The target is PduM, a bacterial microcompartment assembly protein from Salmonella typhimurium.

Target sequence: MNGETLQRIVEEIVSRLHRRAQSTATLSVTQLRDADCPALFCQHASLRILLIDLPLLGQLADAETGDAAARKIHDALAFGIRVQLSLHSQLLPVIPVKKLARLPLVFTDEHGLPLVLHAGSVLSYRDVALLSRGRVVVHRKCIVTAMARDAANARNIQLIKQE

Starting nanobody, numbered sequentially along the chain: EVQLVESGGGLVQAGGSLRLFCAASGFTFSRYRMSWLRQAPGKRREWVALIMRRGPGFYADSVKDRFTISRDNAKNTVSLQMNSLKPEDTAIYFCARPADPDSFFHEEGYDYWGQGTQVTVSS

All structures and binding outcomes here come from prediction rather than measurement.

## Step 1: Positions 104 and 106

What happens when the binder mutates phenylalanine 104 to isoleucine and histidine 106 to tyrosine?

Prediction: Computed binding probably goes down. Phe104 rests against target Leu54 and Val94, whereas isoleucine only grazes Val94. Tyrosine touches target Asp62 and Glu64 but loses histidine's hydrogen bonds to them. Either loss could matter.

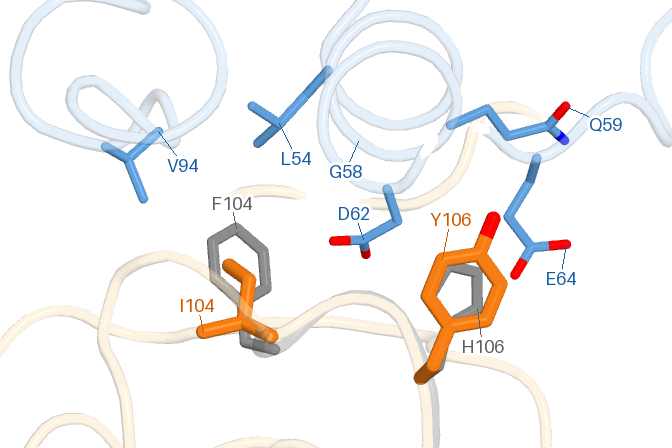
Phenylalanine 104 to isoleucine and histidine 106 to tyrosine, old side chains gray and new orange, with target Leu54, Asp62, Glu64 and Val94 in blue. Dashes in these pictures mark polar contacts in a single prediction; the text counts only contacts that most of the models share.

## Step 2: Positions 52 and 103

What about methionine 52 to asparagine with serine 103 to glutamate?

Prediction: Computed binding holds about level. Asparagine gives up most of methionine's packing against target Pro93, Val94 and Glu163, while Glu103 trades a hydrogen bond to target Lys99 for contact with Pro96. The pose shifts, and new contacts from binder Arg33 may compensate.

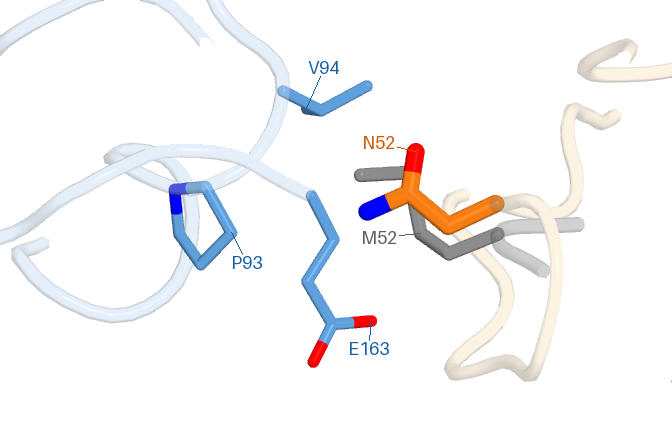
Methionine 52 to asparagine, with target Pro93, Val94 and Glu163.

## Step 3: Positions 102 and 105

How does the complex respond to aspartate 102 to tyrosine and phenylalanine 105 to lysine?

Prediction: The pair is predicted to destabilize it severely. In the parent sequence, Asp102 hydrogen-bonds to the backbone of target Lys98, and Phe105 covers target Leu54, Pro55, Gly58 and Pro96. Lysine plausibly suits that nonpolar patch poorly, but no reliable pose emerges.

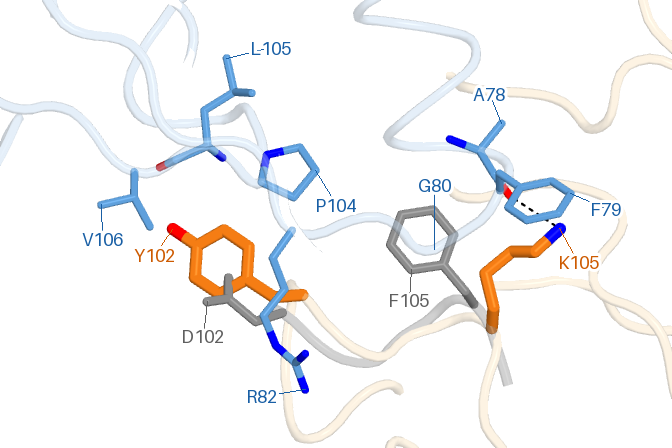
Aspartate 102 to tyrosine and phenylalanine 105 to lysine, old binder overlaid, with target Phe79, Arg82 and Leu105.

## Step 4: Positions 58 and 105

What follows from phenylalanine 58 to aspartate and phenylalanine 105 to leucine?

Prediction: Computed binding goes down sharply, and the binder's placement becomes uncertain. Binder Phe58 normally nestles against target Leu54, Leu91 and Val94. Burying a carboxylate there would be costly, making it the likelier cause, though it is not tested alone.

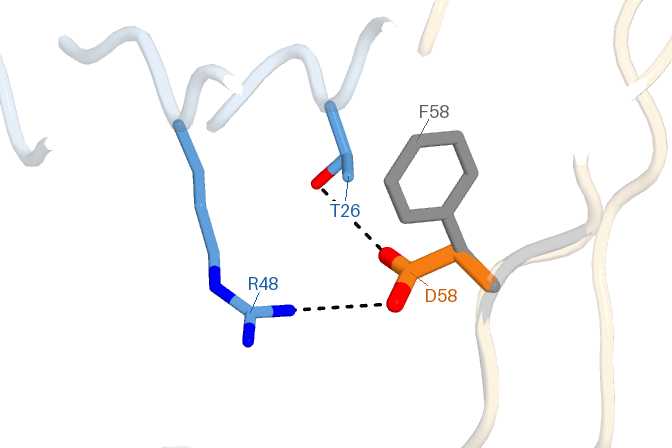
Phenylalanine 58 to aspartate, old binder overlaid, with target Thr26 and Arg48.

## Step 5: Positions 55 and 106

Where do glycine 55 to tyrosine and histidine 106 to arginine lead?

Prediction: Computed binding is essentially unchanged. Arginine replaces histidine's hydrogen bonds to target Asp62 and Glu64 with salt bridges, suggesting that this acidic pair accepts either partner. Binder Tyr55 finds no lasting contact.

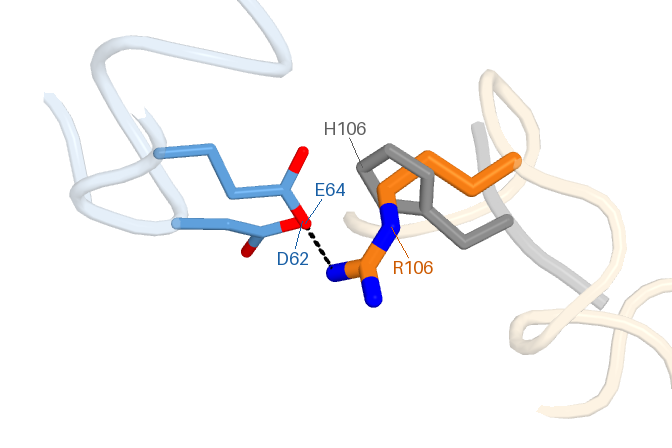
Histidine 106 to arginine, with target Asp62 and Glu64.

## Step 6: Positions 52 and 54

What would you expect from methionine 52 to arginine with arginine 54 to asparagine?

Prediction: These mutations are predicted to destabilize the complex greatly. Beforehand, Met52 lies against target Pro93, Val94 and Glu163, while binder Arg54 merely brushes Glu163. With no dependable pose afterward, the contacts cannot explain the drop.

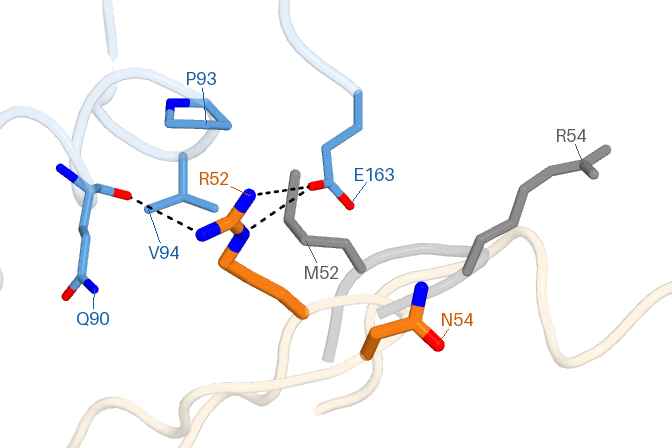
Methionine 52 to arginine and arginine 54 to asparagine, with target Gln90, Pro93, Val94 and Glu163.

## Step 7: Positions 52 and 105

How do methionine 52 to leucine and phenylalanine 105 to leucine fare?

Prediction: Computed binding hardly moves. Leu52 keeps contact with target Val94 and Glu163, and Leu105 with target Leu54, Gly58 and Pro96. Most packing survives, so an aromatic ring at 105 appears dispensable.

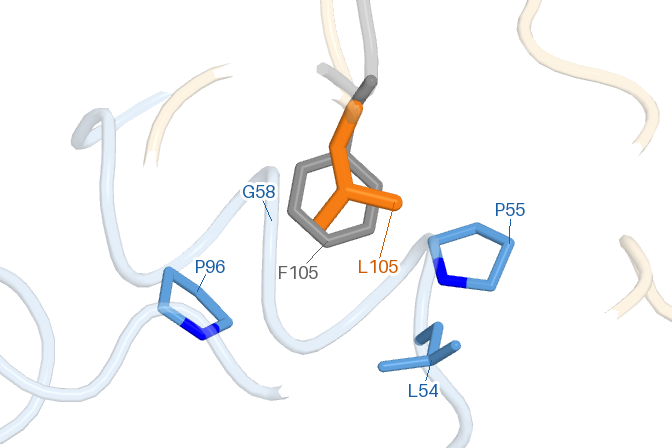
Phenylalanine 105 to leucine, with target Leu54, Pro55, Gly58 and Pro96.

## Step 8: Positions 52 and 53

What if methionine 52 to arginine comes with arginine 53 to threonine?

Prediction: This pair is predicted to stabilize the complex greatly, and the variant replaces the start as the parent sequence. Arg52 preserves methionine's packing, adding a salt bridge to target Glu163 and a hydrogen bond to the backbone of target Gln90. Thr53 keeps a backbone hydrogen bond to Glu163 while removing a positive charge near target Arg140. Since Arg52 also appears in step 6, its value seems to depend on its neighbors.

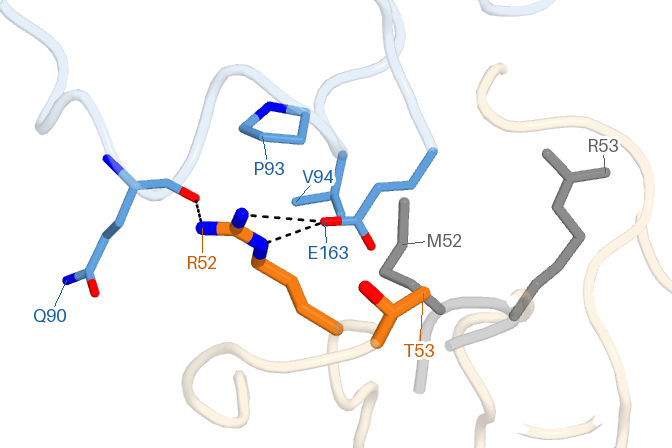
Methionine 52 to arginine and arginine 53 to threonine, with target Gln90, Pro93, Val94 and Glu163.

## Step 9: Positions 103 and 105

What comes of serine 103 to aspartate and phenylalanine 105 to methionine?

Prediction: Computed binding goes up, and both mutations join the parent sequence. Where serine only skims target Lys99, aspartate forms a salt bridge, perhaps outweighing its closeness to target Asp62. Met105 retains only target Gly58, while binder Phe104 gains contact with Gly58 and Pro96. Neither mutation can take sole credit.

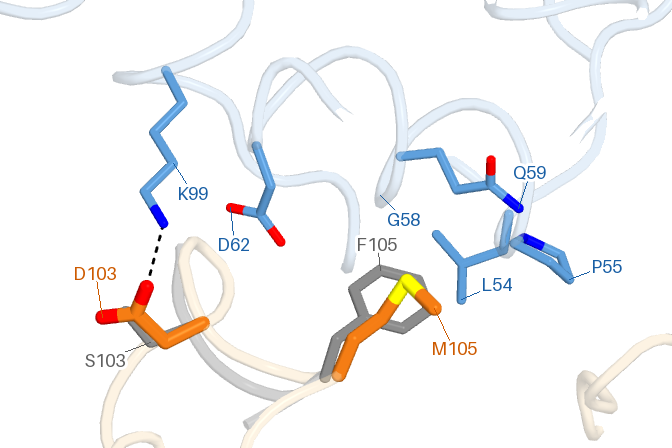
Serine 103 to aspartate and phenylalanine 105 to methionine, with target Gly58, Asp62 and Lys99.

## Step 10: Positions 32 and 52

How about tyrosine 32 to glutamine with arginine 52 to leucine?

Prediction: Computed binding goes down steeply. Leucine still meets target Val94 and Glu163 but cannot supply arginine's salt bridge or hydrogen bond, which may contribute. Binder residue 32 makes only glancing contact with target Arg140 either way.

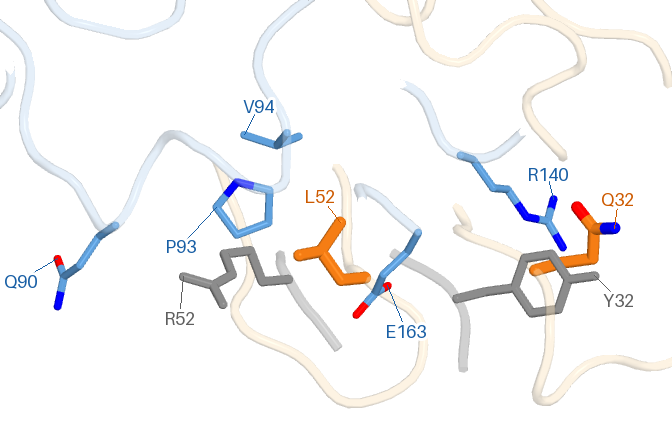
Tyrosine 32 to glutamine and arginine 52 to leucine, with target Gln90, Val94, Arg140 and Glu163.

## Step 11: Positions 50 and 52

And if leucine 50 to tyrosine accompanies arginine 52 to leucine?

Prediction: The combination is predicted to destabilize the complex strongly. Tyr50 touches target Val94 just as leucine does. Leu52 maintains packing but again lacks the polar links to target Gln90 and Glu163, a possible shared cause with step 10.

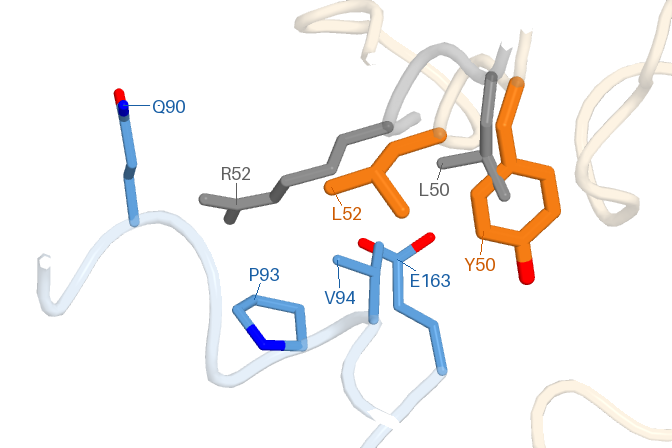
Leucine 50 to tyrosine and arginine 52 to leucine, with target Gln90, Pro93, Val94 and Glu163.

## Step 12: Positions 52 and 103

What do arginine 52 to tryptophan and aspartate 103 to glutamine do?

Prediction: Computed binding goes far down. Tryptophan lies against target Gln90, Leu91 and Val94, but the salt bridges to target Glu163 and Lys99 both vanish, as does binder Thr53's backbone hydrogen bond. Bulk apparently cannot replace them.

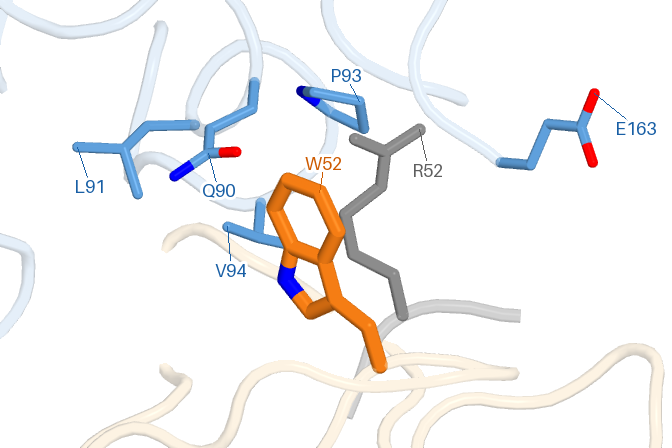
Arginine 52 to tryptophan, with target Gln90, Leu91, Val94 and Glu163.

## Step 13: Positions 33 and 52

What results from arginine 33 to valine with arginine 52 to leucine?

Prediction: Computed binding stays about the same. Position 52 again loses its polar links, and Val33 forfeits a hydrogen bond to the backbone of target Glu163. Unlike in steps 10 and 11, however, position 33 is now uncharged, and relief from repulsion with target Arg140 may offset the losses.

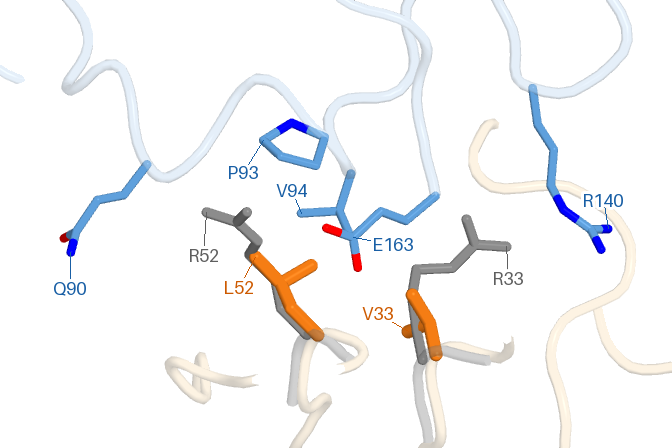
Arginine 33 to valine and arginine 52 to leucine, with target Val94, Arg140 and Glu163.

## Step 14: Positions 33 and 103

How does arginine 33 to valine fare alongside aspartate 103 to tyrosine?

Prediction: Together they are predicted to destabilize the complex. The binder adopts a different pose, with Tyr103 against target Arg71 and Asp75 and Val33 lacking a stable partner. Losing the salt bridge to target Lys99 may unmoor the binder's CDR3 loop.

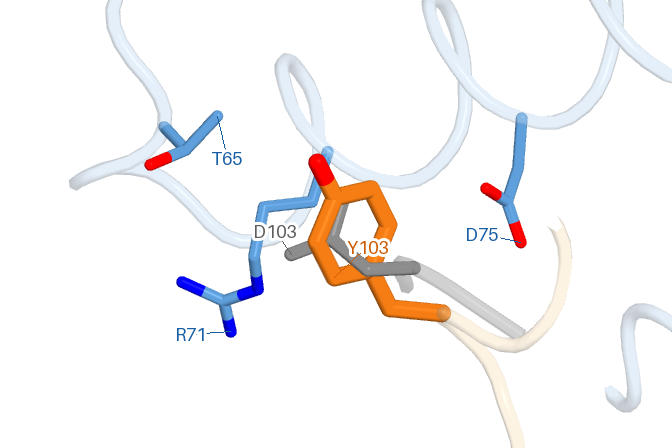
Aspartate 103 to tyrosine, old binder overlaid, with target Thr65, Arg71 and Asp75.

## Step 15: Positions 31 and 33

What happens with arginine 31 to glutamate and arginine 33 to valine?

Prediction: Computed binding goes up slightly, and both mutations are kept. Val33 still touches target Glu163, though arginine's hydrogen bond and its contact with target Val94 are gone. Residue 31 has no consistent contact before or after. Less positive charge around target Arg140 may explain the gain.

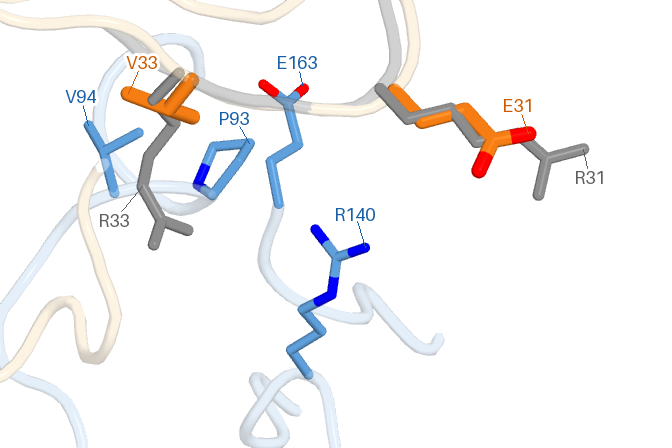
Arginine 31 to glutamate and arginine 33 to valine, with target Val94, Arg140 and Glu163.

## What PduM wants from a binder

The best design carries the mutations from steps 8, 9 and 15, and its computed binding is far above that of the start.

Final sequence: EVQLVESGGGLVQAGGSLRLFCAASGFTFSEYVMSWLRQAPGKRREWVALIRTRGPGFYADSVKDRFTISRDNAKNTVSLQMNSLKPEDTAIYFCARPADPDDFMHEEGYDYWGQGTQVTVSS

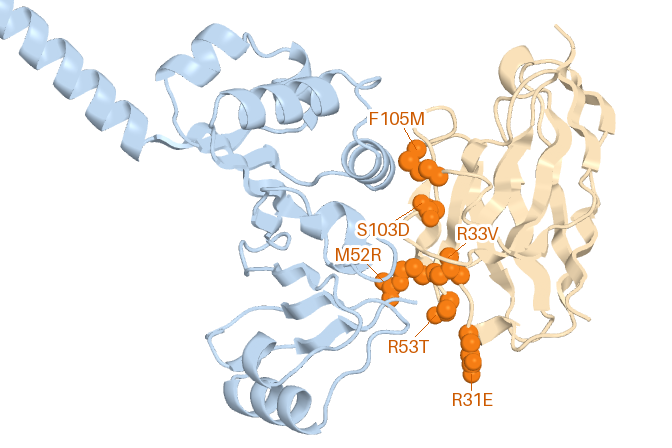
The final complex, target pale blue and binder pale orange, with side chains that differ from the start as orange spheres.

The predictions favor a nonpolar center, with binder Trp47, Leu50, Phe58 and Phe104 covering the patch around target Leu54 and Val94. Binder position 105 accommodates phenylalanine, leucine or methionine in suitable combinations.

Around that center, they favor matched polar groups: binder Arg52, paired with Thr53, at target Glu163; binder Asp102 and Asp103 at target Lys98 and Lys99; and histidine or arginine at 106 facing target Asp62. They lean against crowding arginines near target Arg140, putting charges at binder positions 58 or 105, and removing the salt bridges, although Leu52 is tolerated alongside Val33. Because every step pairs mutations, each preference remains an inference that depends on context.